# Tuning a helical minibinder against holo-[acyl-carrier-protein] synthase

The target was holo-[acyl-carrier-protein] synthase from Anoxynatronum, an enzyme that attaches the phosphopantetheine arm to acyl carrier protein. The site lay mostly on β-strands, where hydrophobic side chains sat beside serines and a threonine, with a charged loop nearby.

Target sequence: MIIAIGVDIVEISRIQRAMEKSPRFLERILRSSEIKRLMDKGLPVSSAAGYFAAKEAVSKVLGTGIGKIAWHEIEICHDDAGAPGVTLFGSARQIADRKGIDQILVSISHDRCSAIATALGQKMDTRG

Starting 83-residue minibinder: SDMEEVLEEMEETLEEIEELEEKVNESGKGSSKIKKYLKLVKKEFKKLLKAARRYAKSGDPADEKSMEIIAKHFPKNLRAMAN

Predicted structure:
């Protein structure tokens, strides 16, 4: 059962400027696994913006925004087919547990100018 | 109850989606791809919200299953659009 949804849109140029101004910008926002995946793809700014939008959307599912939880407490992972998934750590995991959110599904899209992400928080059936 | 709290959060989320859609349309930012994606998000979320309202009113297990089916396919529909 879906119990929360978050949507966020971010300008790719904003992410590009942030990366240019701060060499450690991606390290502050992304976990090493996420950076490694971006590096394997040639470090596309559109994909980095997608990760940023996804983490913002997940923070909305949790009802906190970023601040009460850290960026690194949210990991956007990918399966063998490239489908994105979400893993939570620390305070983010604890908040999800308190809200009854067992799983967060995420969808990411972008064009030349913007990245958008949707996060869906689900409570799994207690019998299954 | 838990369902009433979920519905309140879903209604607030719909308002946020509509605000994002208005902002995208007014600014001329997003391309037709982002506009189509956001329109699909709104459409799928409205279906889910309608099903959740029905279940909250009826308490019928069939309405709960209908809502779960919509929720299960929502990310798949978004993924198909994102490609």
């Amino acid at each position: 059962m879906i119990i929360a949804i978050g949507v966020d849109i971010v300008e790719i140029s904003r992410i590009q400027r942030a990366m240019e101004k701060s060499p450690r910008f991606l390290e502050r926002i992304l976990r090493s696994s996420e950076i490694k995946r971006l590096m394997d793809k040639g470090l596309p700014v559109s994909s980095a913006a997608g990760y940023f939008a996804a983490k913002e959307a997940v923070s909305k599912v949790l009802g906190t925004g970023i601040g009460k939880i850290a960026w690194h407490e949210i990991e956007i992972c990918h399966d063998d087919a490239g489908a994105p998934g979400v893993t939570l750590f620390g305070s983010a995991r604890q908040i999800a547990d308190r809200k009854g959110i067992d799983q967060i599904l995420v969808s990411i899209s972008h064009d030349r100018c913007s990245a958008i992400a949707t996060a869906l928080g689900q409570k799994m059936d207690t019998r299954g | 109850s838990d369902m009433e709290e979920v519905l309140e959060e879903m209604e607030e989320t719909l308002e946020e989606i509509e605000e994002l859609e208005e902002k995208v349309n007014e600014s001329g930012k997003g391309s037709s791809k982002i506009k189509k994606y956001l329109k699909l998000v709104k459409k799928e979320f409205k279906k889910l919200l309608k099903a959740a309202r029905r279940y909250a009113k009826s308490g019928d297990p069939a309405d709960e299953k209908s809502m779960e089916i919509i929720a299960k396919h929502f990310p798949k529909n978004l993924r198909a659009m994102a490609n």

All structures and binding effects described here were predicted by computation, not measured.

The binder had three helices. Helix 1 ran along target Ile3, Ile5, Val7 and Ile9, and the following loop met target Asp111. Helix 2 reached target Ile116 and Thr118, while helix 3 covered target Leu105 and Leu120. Each candidate was built on the best design so far, and only improvements were carried forward.

## 1. E9D, L78Q and R79K

The modelled interface after E9D, L78Q and R79K was plausibly less stable than the starting one. In binder helix 1, the shorter Asp9 lost the salt bridge to target Lys99. In helix 3, Gln78 kept target Ser107 but lost Thr118, and Lys79 only grazed target Ala83. Any of these losses could have contributed.

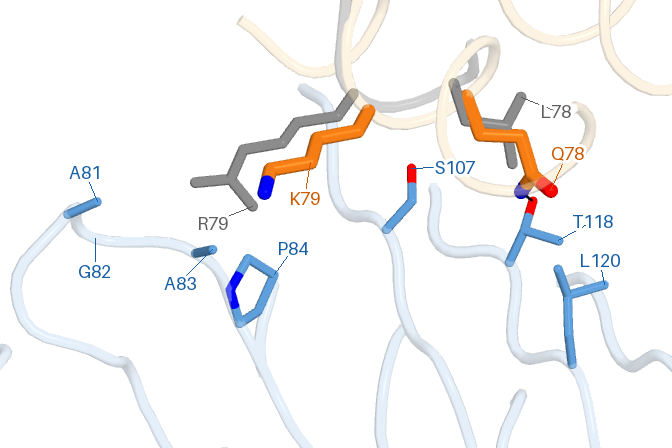
L78Q and R79K near target Ala83, Ser107 and Thr118, with old side chains gray, new ones orange and target residues blue. Only one of the repeated predictions is pictured each time, with dashes for its possible hydrogen bonds; the description keeps to bonds found in a majority of the models.

## 2. R79S

The R79S variant was predicted to bind about as tightly as the starting design, which stayed in place. Binder Arg79 had rested against target Ala83, whereas the small serine just brushed target Ser107. The Ala83 contact therefore seemed to be worth little.

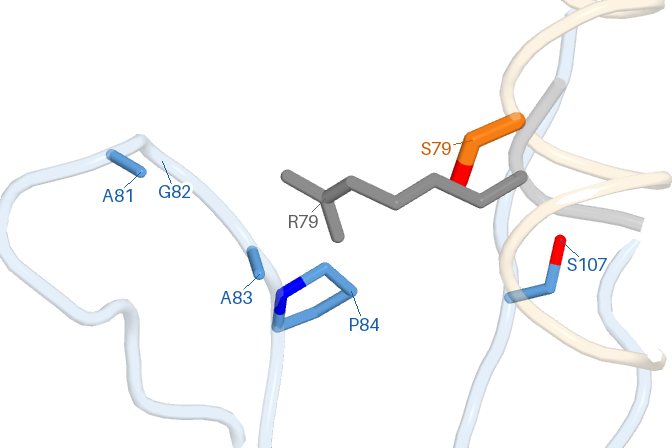
R79S beside target Ala83, Pro84 and Ser107.

## 3. F74M

In the computational screen, F74M was predicted to weaken binding. Phe74, on binder helix 3, had spanned target Ile5 and Leu120, but methionine held only Leu120. Binder Ala82 gained a contact with target Ser109, apparently too little to compensate. The broad aromatic ring probably filled this hydrophobic patch better than a flexible chain.

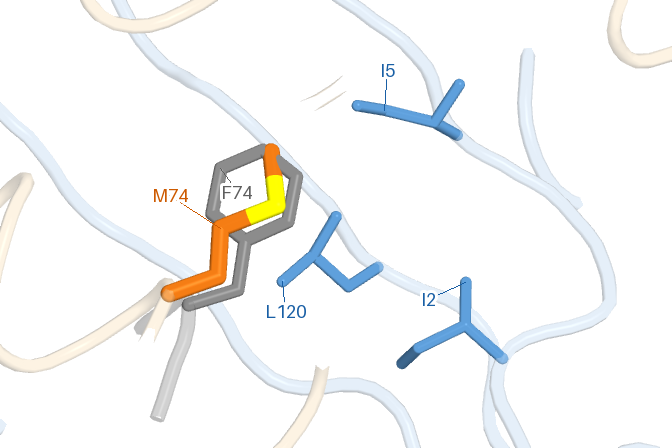
F74M with target Ile2, Ile5 and Leu120.

## 4. K29D

After K29D, the computed interface was plausibly as stable as before, so the mutation was left behind. Lys29, in the binder's loop, had formed a salt bridge with target Glu11, while aspartate found no lasting partner. Salt bridges compete with water and often contribute little, which may explain why reversing the charge was tolerated.

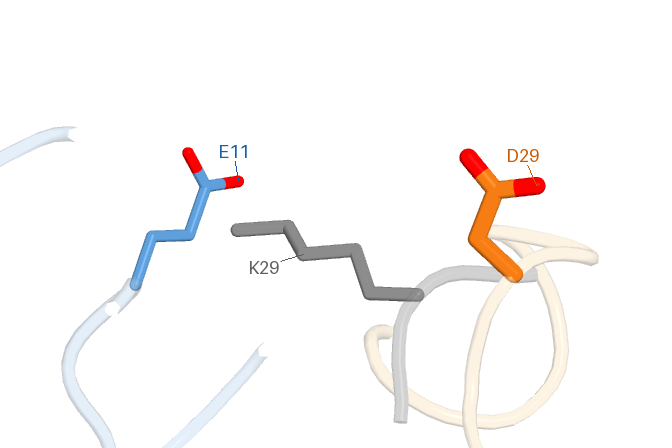
K29D and target Glu11.

## 5. K29Y

The K29Y variant was expected to bind about as tightly as the starting design and was not kept. Tyrosine replaced the salt bridge with packing against target Ile9 and Glu11. With basic, acidic and aromatic side chains faring alike, this binder position appeared permissive.

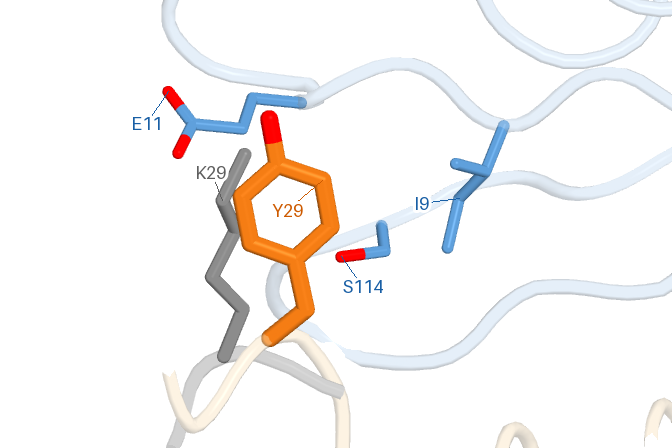
K29Y near target Ile9, Glu11 and Ser114.

## 6. P75M

P75M was predicted to strengthen binding, and this candidate became the best design so far. Pro75, in binder helix 3, had touched target Leu105 and Leu120. Methionine kept both and extended to Val106 and Ser107. Binder Arg79 also gained hydrogen bonds to the target backbone at Pro84 and Val106, and binder Ala82 met target Ser109. The longer side chain probably covered the strand better, and removing proline may have relaxed the helix.

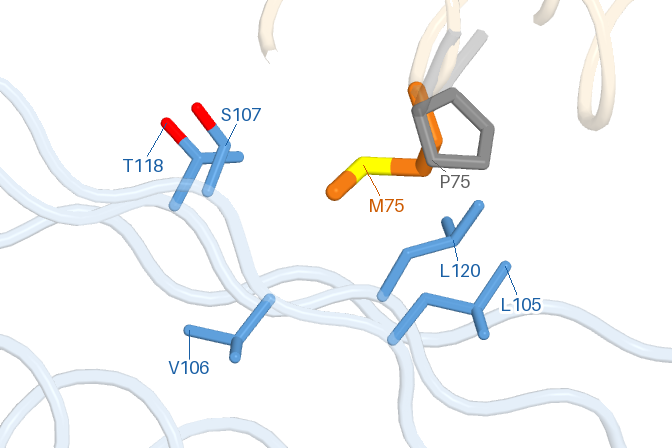
P75M with target Leu105, Val106, Ser107 and Leu120.

## 7. S31K

With S31K, the predicted interface was plausibly as stable as before, leaving the P75M design in place. Ser31, in the binder's loop, had hydrogen-bonded to target Asp111 through both backbone and side chain. Lysine merely skimmed target Asp111, Cys113 and Ser114, and binder Lys33 lost its hydrogen bond to the backbone of target His110. These loop bonds seemed dispensable.

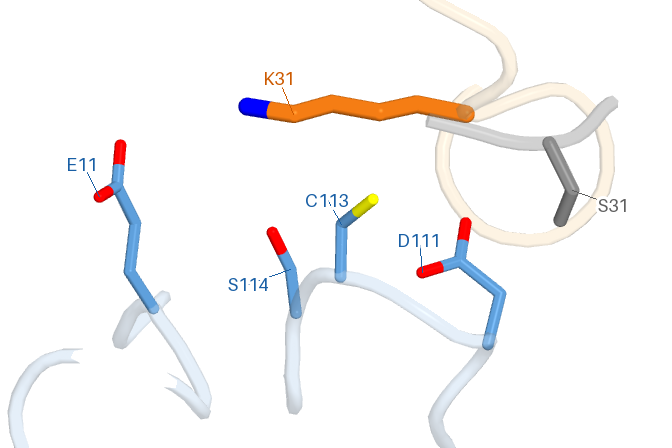
S31K beside target Asp111, Cys113 and Ser114.

## 8. Y55L, A71Y and L78N

The variant carrying Y55L, A71Y and L78N was predicted to bind far less tightly than the best design so far. It could not be placed reliably on the target, so its contacts were unknown. Beforehand, Tyr55 in binder helix 2 had grazed target Met1. In helix 3, Ala71 had brushed target Leu120, and Leu78 had lain against target Ser107 and Thr118. Crowding at 71, lost packing at 78 or a disturbed binder fold were all possible causes.

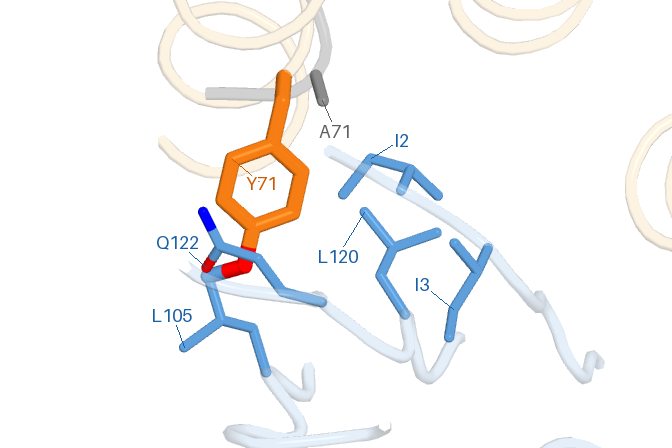
A71Y near target Ile2, Leu105 and Leu120.

## 9. S31H

The screen predicted that S31H would leave binding about unchanged, and it was not adopted. Histidine traded serine's hydrogen bonds for glancing contact with target Asp111 and Ser114, and binder Lys33 again let go of target His110. This supported the idea that position 31 did not need a small side chain.

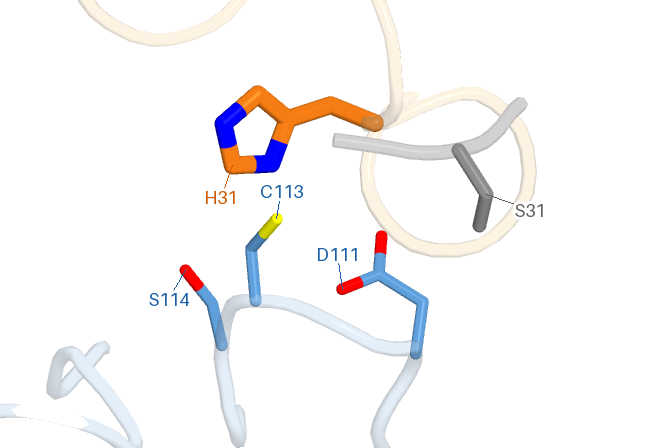
S31H with target Asp111, Cys113 and Ser114.

## 10. K23E, S31Q and M75I

The modelled interface after K23E, S31Q and M75I was plausibly less stable. Position 23 in binder helix 1 had no persistent target contact in either form. Binder Gln31 lay against target Asp111 and Cys113 and hydrogen-bonded to Ser114. The backbone of binder Leu78 gained a bond to target Ser107, while binder Lys33 lost its bond to target His110.

Binder Ile75, like the original proline, reached only target Leu105 and Leu120. Its shorter, branched shape was a likely cause of the setback, though it was not tested alone.

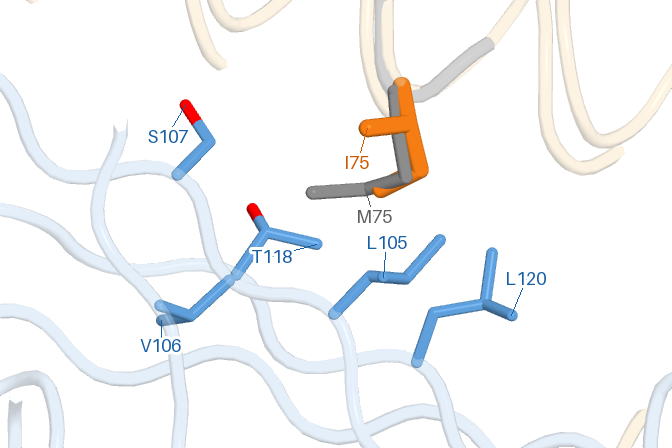
M75I near target Leu105, Val106, Ser107 and Leu120.

## 11. Y37V and Y55I

The Y37V and Y55I variant was expected to bind far less tightly than the best design so far. No dependable bound arrangement emerged. Tyr37, in binder helix 2, had hydrogen-bonded to target Ser107 and Thr118 while resting on Ser109 and Ile116. Valine lacked the reach and hydroxyl for that job. However, binder Tyr55 was also lost, and despite only grazing target Met1, it might have supported the fold.

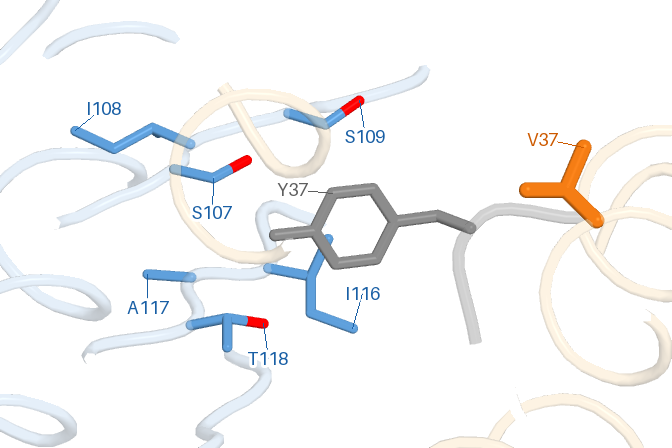
Y37V, laid onto the earlier design's pose, with target Ser107, Ser109, Ile116 and Thr118.

## 12. S31Q, V41Q and K65R

Together, S31Q, V41Q and K65R were predicted to strengthen binding, and all three were carried forward. In binder helix 2, Val41 had scarcely reached target Val7 and Thr118, whereas glutamine packed against the first and hydrogen-bonded to the second. Binder Gln31 touched target Asp111 and Cys113 without serine's hydrogen bonds, and position 65 in helix 3 stayed off the interface.

Elsewhere, binder Phe74 exchanged target Ile5 for Thr118. Target Ser107 gained a bond from the backbone of binder Leu78 and contact with binder Arg79, while binder Lys33 and Tyr37 lost their bonds to the target backbone. Gln41 reaching a polar partner was an appealing explanation, but no candidate isolated it.

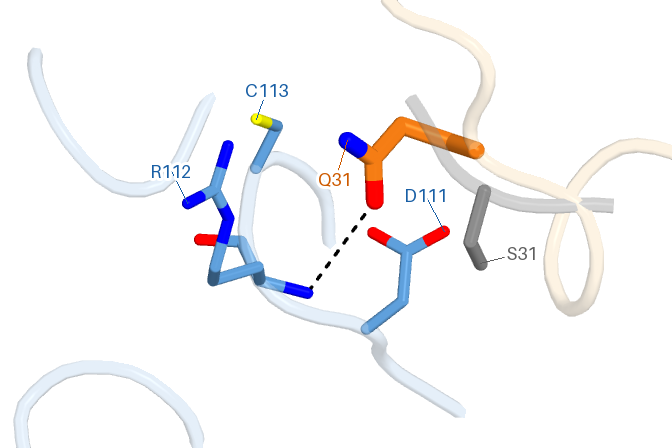
S31Q beside target Asp111, Arg112 and Cys113.

## 13. Y37F and Y55R

After Y37F and Y55R, the computed interface was plausibly far less stable. The binder's placement was too uncertain to read contacts from. Phenylalanine kept the ring of binder Tyr37 but lacked the hydroxyl that had bonded to target Ser107 and Thr118, suggesting that this group mattered. Yet binder Tyr55 had again been replaced, as in candidates 8 and 11, making its loss an equally serious suspect.

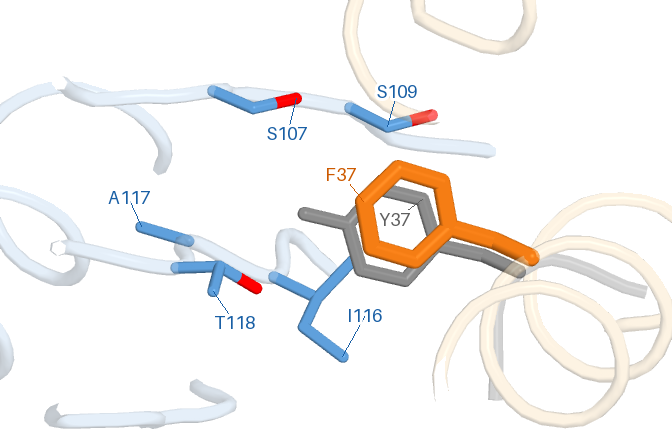
Y37F with target Ser107, Ser109, Ile116 and Thr118.

## 14. E9N

The E9N variant was predicted to bind far more tightly than the best design so far, and took its place. By this stage, binder Glu9 only brushed target Ile3, Ala4 and Lys99. Asparagine settled against target Ala4 and hydrogen-bonded to the backbone of Ile5. A short, neutral amide can both donate and accept hydrogen bonds, which probably suited this strand. The similarly sized aspartate in candidate 1 had offered no side-chain donor.

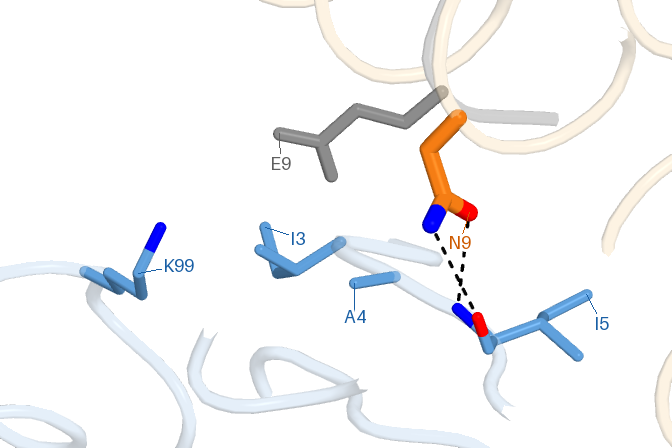
E9N near target Ile3, Ala4, Ile5 and Lys99.

## 15. R79I

R79I was predicted to leave binding about the same, so arginine stayed. Isoleucine preserved the contact with target Ser107 but gave up the hydrogen bonds to the backbone of target Pro84 and Val106. Those bonds, which had appeared with P75M, seemed to add little overall.

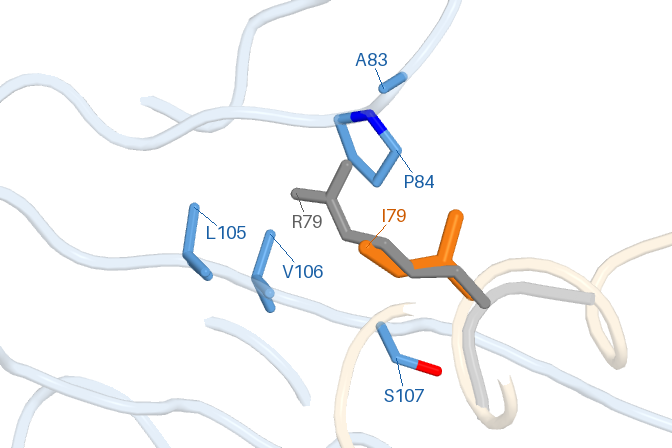
R79I beside target Pro84, Val106 and Ser107.

## 16. F45Y

The modelled interface after F45Y was plausibly as stable as before, and phenylalanine was retained. Either ring at this position in binder helix 2 rested on target Ile5. Neither the added hydroxyl nor a new contact between binder Glu68 and target Met1 brought an evident benefit.

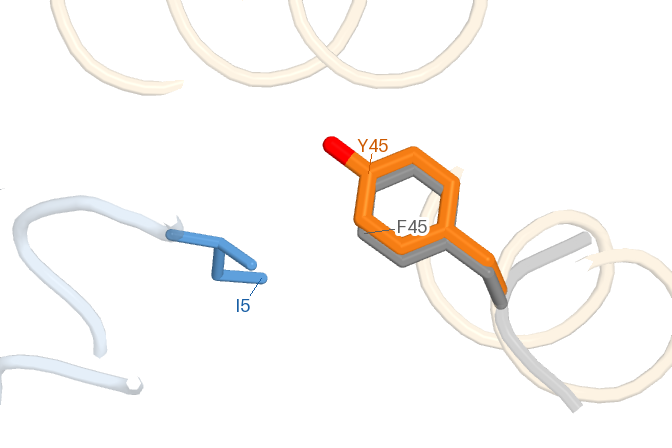
F45Y and target Ile5.

## 17. L20Q and L38Q

The L20Q and L38Q variant was expected to bind more tightly than the best design so far, and both mutations were kept. In binder helix 1, Leu20 had touched target Ile9, and glutamine added Asp8. In helix 2, Gln38 lay against target Ile116 just as leucine had. Binder Thr13 gained packing against target Ile5, and the backbone of binder Gln31 bonded to target Asp111. Glutamine may have suited the acidic neighbor at position 20, but the contacts did not settle which mutation helped.

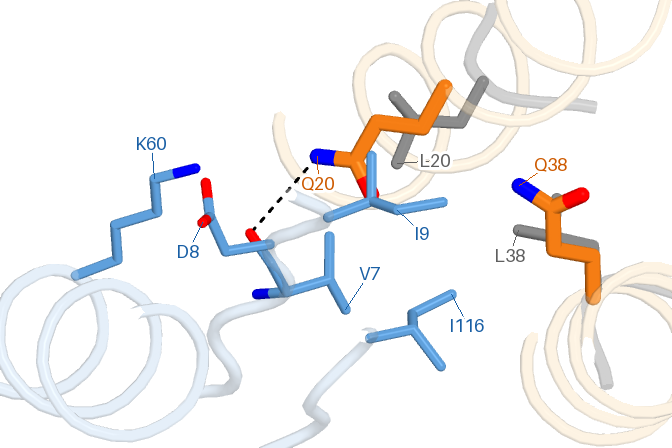
L20Q and L38Q with target Asp8, Ile9 and Ile116.

## The resulting design

Candidate 17 was the best overall and was predicted to bind far more tightly than the start. It carried E9N, L20Q, S31Q, L38Q, V41Q, K65R and P75M.

Final sequence: SDMEEVLENMEETLEEIEEQEEKVNESGKGQSKIKKYQKLQKKEFKKLLKAARRYAKSGDPADERSMEIIAKHFMKNLRAMAN

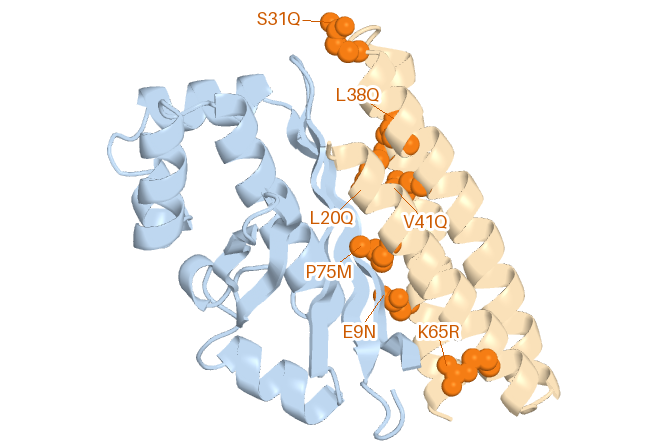
The final complex, with the target pale blue, the binder pale orange and side chains that differ from the start as orange spheres.

## What this target wants from a binder

The predictions favored hydrophobic coverage of the strands combined with well-placed, neutral hydrogen-bonding groups. Single mutations gave the clearest evidence: a short amide at binder position 9 for the backbone of target Ile5, a long, unbranched methionine at 75 across target Leu105 to Ser107, and phenylalanine over methionine at 74 beside target Leu120. Glutamines at binder positions 20, 38 and 41 were favored too, though only in combinations.

Binder positions 29, 31 and 79 tolerated varied side chains, even when a salt bridge or hydrogen bonds disappeared, and position 45 accepted either aromatic ring tried.

The predictions argued for keeping binder Tyr37, with its hydroxyl at target Ser107 and Thr118, along with binder Tyr55, although their separate roles remained unresolved. With the same caution about combined mutations, they argued against a bulky ring at binder position 71, a branched isoleucine at 75 and polar replacements for Leu78.